Interviewer: The binder covers a mostly loop-built, arginine-rich surface on an ASCH domain-containing protein from Actinomycetes.

The target sequence is: MLIRPTELDALVSGDIDLAFRRWDRPRLRVGTRMRTKVGLVEVTEVETVPLRSITARDAHRAGAATRADLLGRLADHPERPVFRIGLRFAGADPRIALRQDAALTEDERSTLLARLDR

The starting minibinder is: SLWDIIERLFDEVPEEEFELVEKFQYEIALLIEEASSEDDFLRLVENKLDPKVAKIIKDYFNQ

How do they meet?

Designer: The binder's first two helices lie against the target's N-terminal residues, the stretch from Arg21 to Arg27, and Arg35 to Lys37. Every structure and outcome here comes from computer prediction, with no laboratory measurement.

Interviewer: What does S1Y+E33Y do?

Designer: Predicted binding is greatly reduced, with no reliable placement of the binder. Its Ser1 only grazes target Arg4, whereas its Glu33, in the second helix, packs against Pro5 and forms a salt bridge with Lys37. Losing that charge pair may matter, but the mutations arrive together.

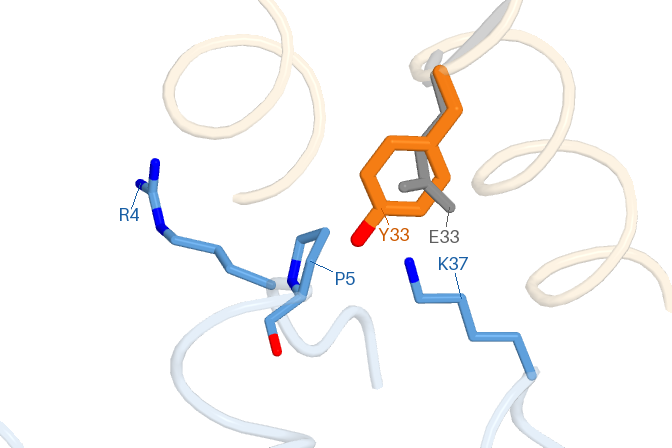
E33Y overlaid on the parent pose near Arg4, Pro5 and Lys37, with the old side chain gray, the new one orange and target residues blue. In every panel, a dashed line is a polar contact in that particular model; the description keeps to bonds found in a majority of the models.

Interviewer: And E15R+E33A?

Designer: This is expected to be a much weaker binder, and its position is uncertain. Binder Glu15, early in the second helix, pairs with target Arg25, which another arginine would probably repel. Alanine also removes the acid facing Lys37, so either mutation could be responsible.

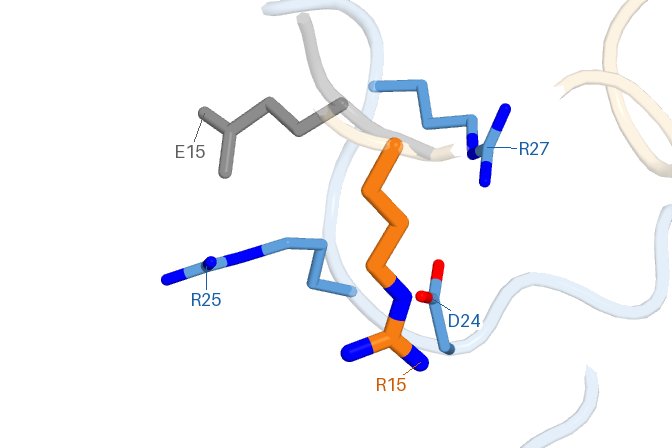
E15R overlaid on the parent pose near target Asp24, Arg25 and Arg27.

Interviewer: How about E7K+R8H, in the first helix?

Designer: Computed binding goes down sharply, leaving no trustworthy pose. Binder Glu7 forms salt bridges with target Arg4 and Arg21, despite lying near the target's own Glu7, while binder Arg8 hardly reaches Asp76. Reversing the charge beside those arginines is the likelier cause.

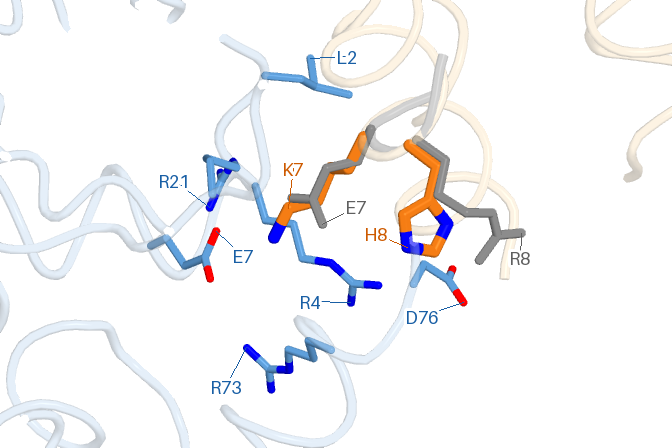
E7K+R8H with target Arg4, Glu7, Arg21 and Asp76.

Interviewer: What about E7F+F18D?

Designer: It is far inferior by the score, with no clear docking. Phenylalanine cannot keep the salt bridges of binder Glu7, and aspartate removes the second-helix ring that rests on target Arg27. Their effects cannot be separated.

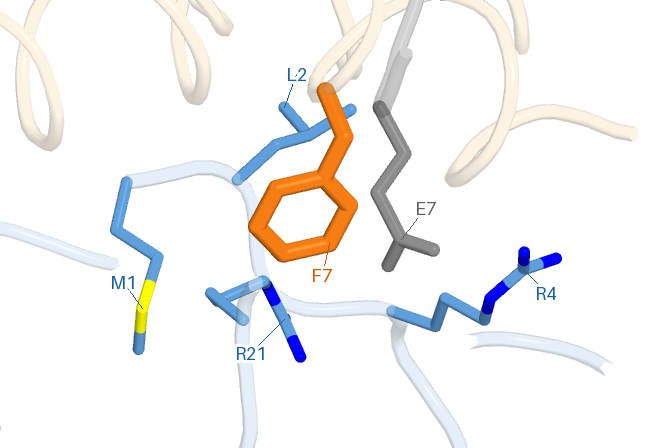
E7F overlaid on the parent pose near target Leu2, Arg4 and Arg21.

Interviewer: And Q25D alone?

Designer: It is predicted to weaken binding greatly, and no convincing pose remains. Binder Gln25, in the second helix, hydrogen-bonds to the backbone of target Arg35. Aspartate is shorter and lacks the amide donor, so it plausibly cannot replace that bond. An acid does not suit every spot on a basic surface.

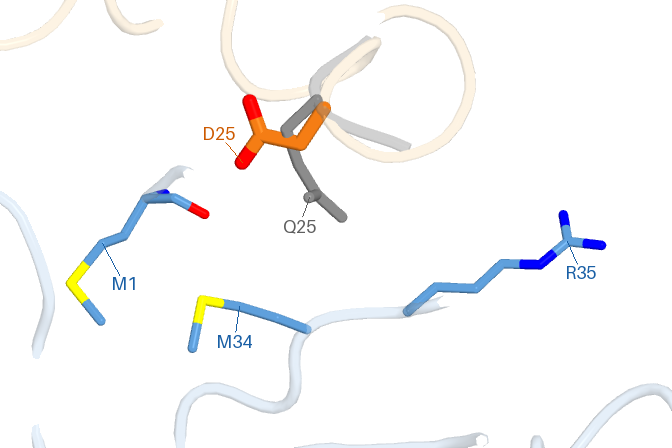
Q25D overlaid on the parent pose near target Met1, Met34 and Arg35.

Interviewer: What happens with I6M?

Designer: Predicted binding is improved, and this becomes the parent sequence. Ile6, in the binder's first helix, packs against target Leu2, which methionine only brushes. Elsewhere, binder Asp11 gains a backbone hydrogen bond to Arg27. The flexible, unbranched side chain may let the helix settle differently, though the local contacts do not explain the gain.

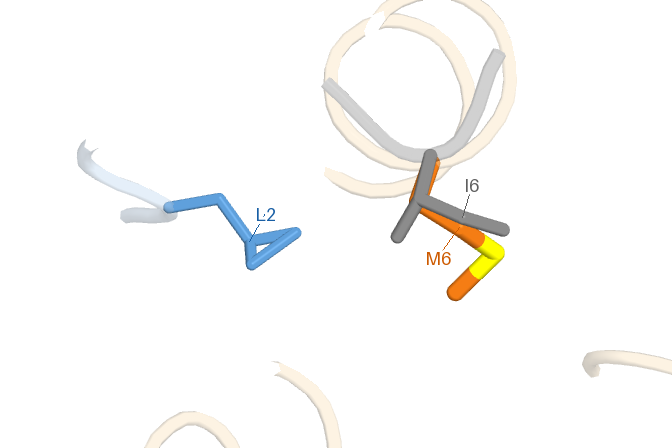
I6M beside target Leu2.

Interviewer: How does E15P+Q25K compare with that parent?

Designer: Computed binding goes down. Binder Pro15 still packs against target Arg25 but cannot form the salt bridge. Lys25 trades the Arg35 backbone for Met1's and packs against Leu2. Binder Asp11 and Glu12 gain salt bridges with Arg21 and Arg80, while Phe10 loses its packing on Met1. The new charge pairs apparently do not cover the losses.

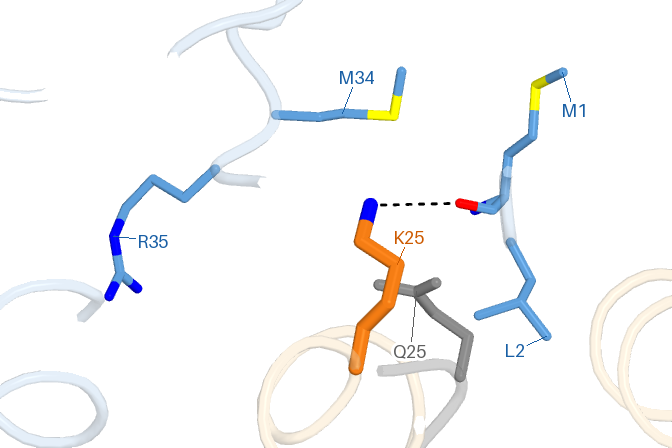
Q25K with target Met1, Leu2, Met34 and Arg35.

Interviewer: What does E7Y do?

Designer: Predicted binding is essentially unchanged, so the parent stays. The binder gives up its salt bridge to Arg4, but tyrosine packs against Leu2, Arg4 and Arg21, and hydrogen-bonds to the Arg4 backbone and target Glu7, previously a like-charged neighbor. Binder Glu12 gains packing on His77, and Asp11 loses its backbone bond to Arg27. The trades seem to cancel.

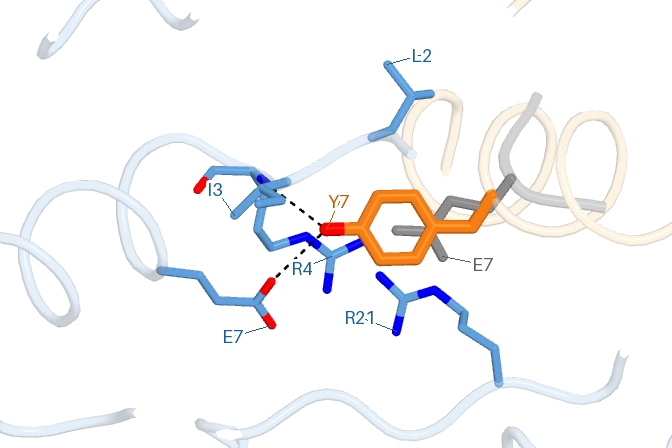
E7Y with target Leu2, Arg4, Glu7 and Arg21.

Interviewer: And F18Q?

Designer: This is expected to be a stronger binder, and it is carried forward. Phenylalanine simply rests on target Arg27. Glutamine keeps that packing and hydrogen-bonds to Arg25, Arg27 and the Arg27 backbone. Val13, in the binder's connecting loop, gains a backbone bond to Arg25, although Glu15 loses its salt bridge there. An amide, which both donates and accepts hydrogen bonds, appears to suit this polar loop better than a ring.

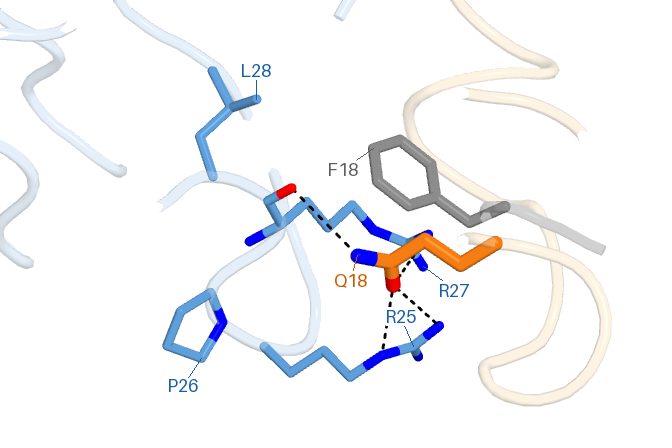
F18Q with target Arg25, Pro26, Arg27 and Leu28.

Interviewer: What about D11A+Y26P?

Designer: The pair is superior by the score and joins the parent sequence. Alanine, late in the binder's first helix, drops aspartate's packing and hydrogen bond with target Trp23 but keeps the backbone bond to Arg27. Proline, in the second helix, keeps tyrosine's packing on Arg35 but loses Thr36. Binder Glu7 also no longer sits close to target Glu7. That relief may help, but neither mutation can be credited alone.

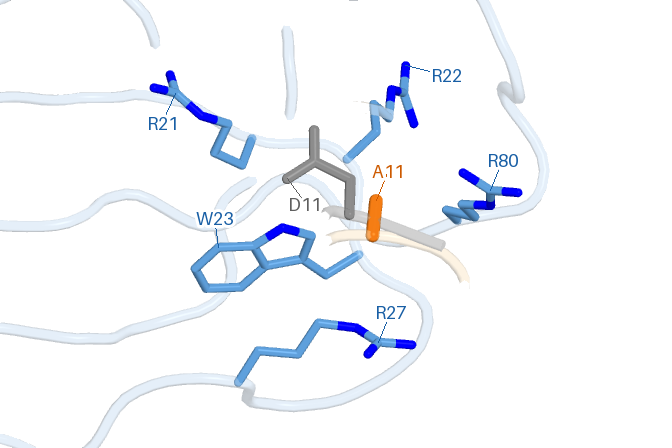
D11A with target Arg21, Trp23, Arg27 and Arg80.

Interviewer: How does E15K fare?

Designer: Predicted binding is reduced by a wide margin. Binder Glu15 packs against target Arg25, while lysine makes only glancing contact. With the salt bridge already gone, repulsion and lost packing are the likelier reasons, consistent with the earlier variant carrying arginine here.

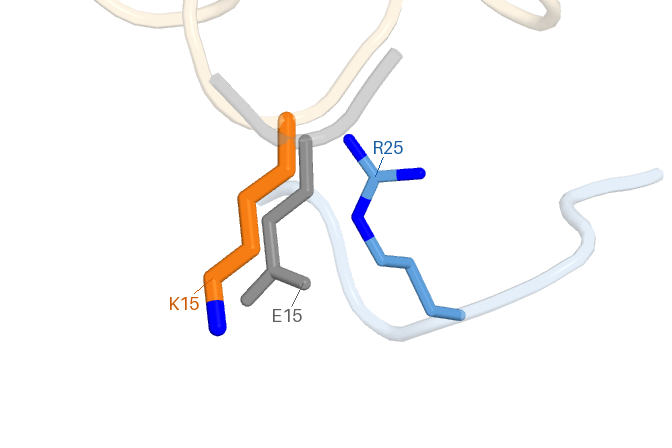
E15K beside target Arg25.

Interviewer: And E7Y on the current parent?

Designer: Here it is predicted to weaken binding severely. Binder Glu7 pairs with target Arg4 and Arg21, but with tyrosine the binder shifts and the ring lands on Lys37. Binder Asp4 loses its salt bridge to Arg4, and Glu33 its packing on Lys37. Perhaps, with the like-charge contact already relieved, tyrosine has less to offer. A mutation tolerated in one parent need not be tolerated in another.

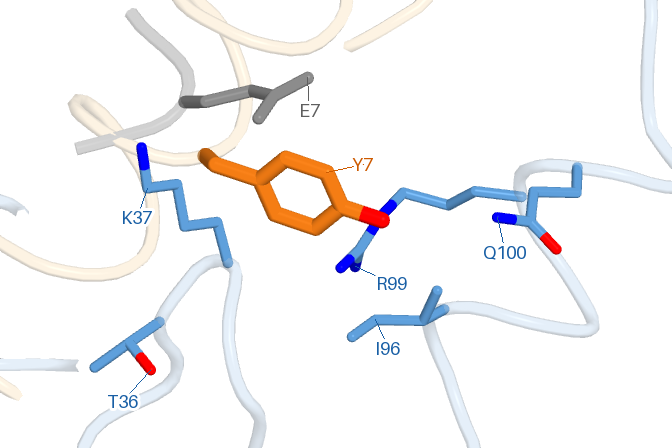
E7Y with the old binder overlaid on the new pose, near target Thr36, Lys37, Ile96, Arg99 and Gln100.

Interviewer: What does L30H do?

Designer: Computed binding holds about level, and the parent is retained. Leu30, in the binder's second helix, only skims target Lys37, and histidine makes no consistent contact. The position seems peripheral.

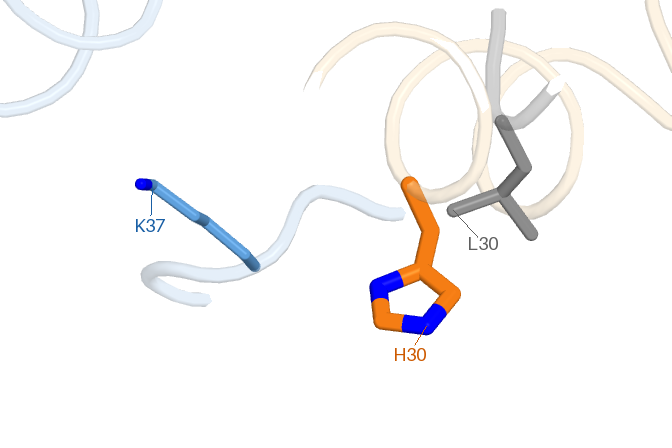
L30H near target Lys37.

Interviewer: What about F10L+E15Y?

Designer: It is far inferior by the score, and cannot be placed reliably. Phe10, in the binder's first helix, packs against target Met1 and Leu2 and makes a backbone hydrogen bond to Arg27. Leucine may fill that hydrophobic spot less well, but tyrosine also replaces the acid beside Arg25.

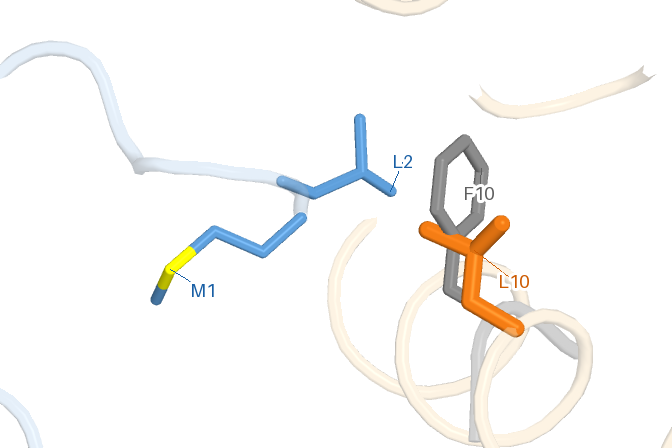
F10L overlaid on the parent pose near target Met1 and Leu2.

Interviewer: And F10M+P26V?

Designer: Computed binding goes down steeply, without a dependable pose. Methionine lacks binder Phe10's flat ring for covering target Met1 and Leu2, and valine changes the backbone preferences beside Arg35. Both Phe10 variants suggest the ring matters, though neither isolates it.

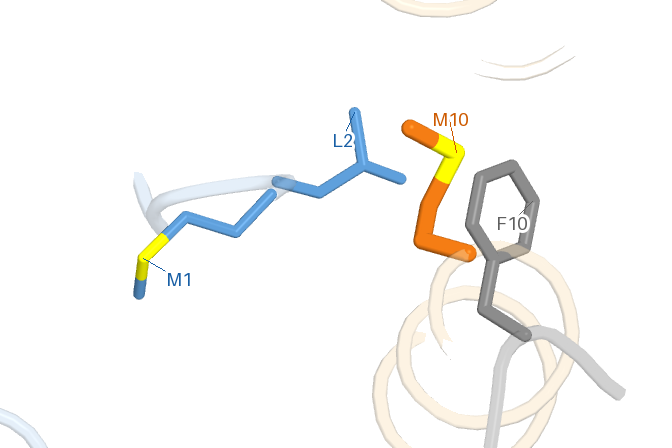
F10M with target Met1 and Leu2.

Interviewer: How about M6R+I28V?

Designer: This is expected to be a far weaker binder, with its placement unresolved. Binder Met6 and the second helix's Ile28 only lightly touch target Leu2, so lost contacts explain little. Arginine may be unwelcome in hydrophobic surroundings, or the pair may disturb the binder's own packing.

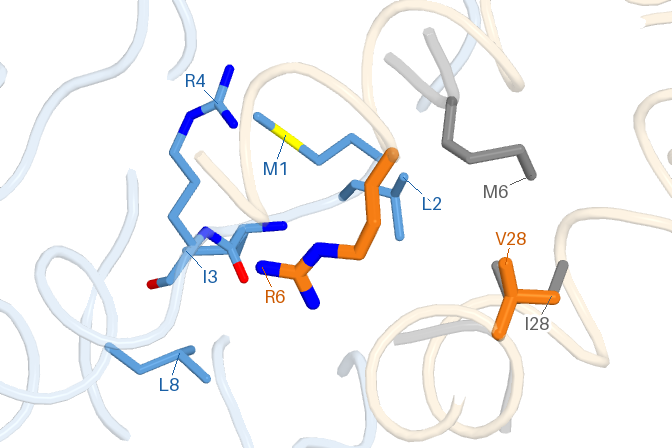
M6R+I28V overlaid on the parent pose near target Met1, Leu2 and Arg4.

Interviewer: Which design comes out best overall?

Designer: The one carrying I6M+D11A+F18Q+Y26P. Its modelled interface is confident, and its predicted binding is far better than the starting design's.

Its sequence is: SLWDIMERLFAEVPEEEQELVEKFQPEIALLIEEASSEDDFLRLVENKLDPKVAKIIKDYFNQ

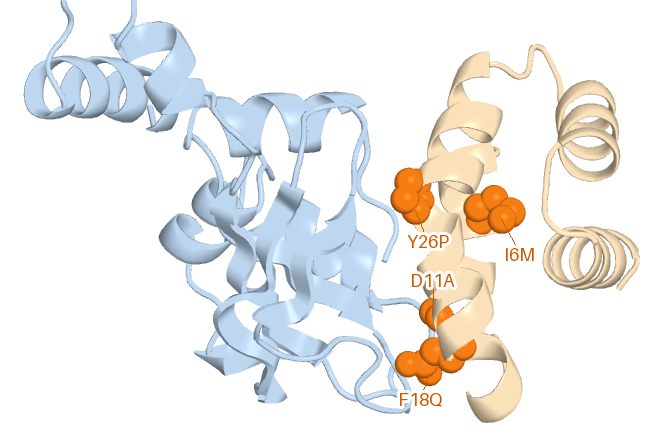
The final complex, with the target pale blue, the binder pale orange and side chains that differ from the start as orange spheres.

Interviewer: What does this target want from a binder?

Designer: The predictions favor hydrophobic cover for the target's N-terminus, with binder Trp3 on Leu2, Arg4 and Pro5, and Phe10 on Met1 and Leu2. Around it sit acids facing basic target residues: Asp4 with Arg4, Glu7 with Arg4 and Arg21, Glu12 with Arg80, Glu15 with Arg25, Glu27 with Arg35, and Glu33 with Lys37. Several of these are never varied alone.

They also favor hydrogen bonding, from binder Gln18 to the Arg25–Arg27 loop, Gln25 to the Arg35 backbone, and Glu22 to the Met1 backbone. The binder's own backbone at Phe10, Ala11 and Val13 helps hold that loop. Methionine is preferred to isoleucine at position 6, and Ala11 and Pro26 are supported as a pair.

The clearest things to avoid are lysine at binder position 15, aspartate at 25 and, in this design, tyrosine at 7. Less certainly, the predictions disfavor positive charge at 6 or 7 and replacing Phe10 or Glu33.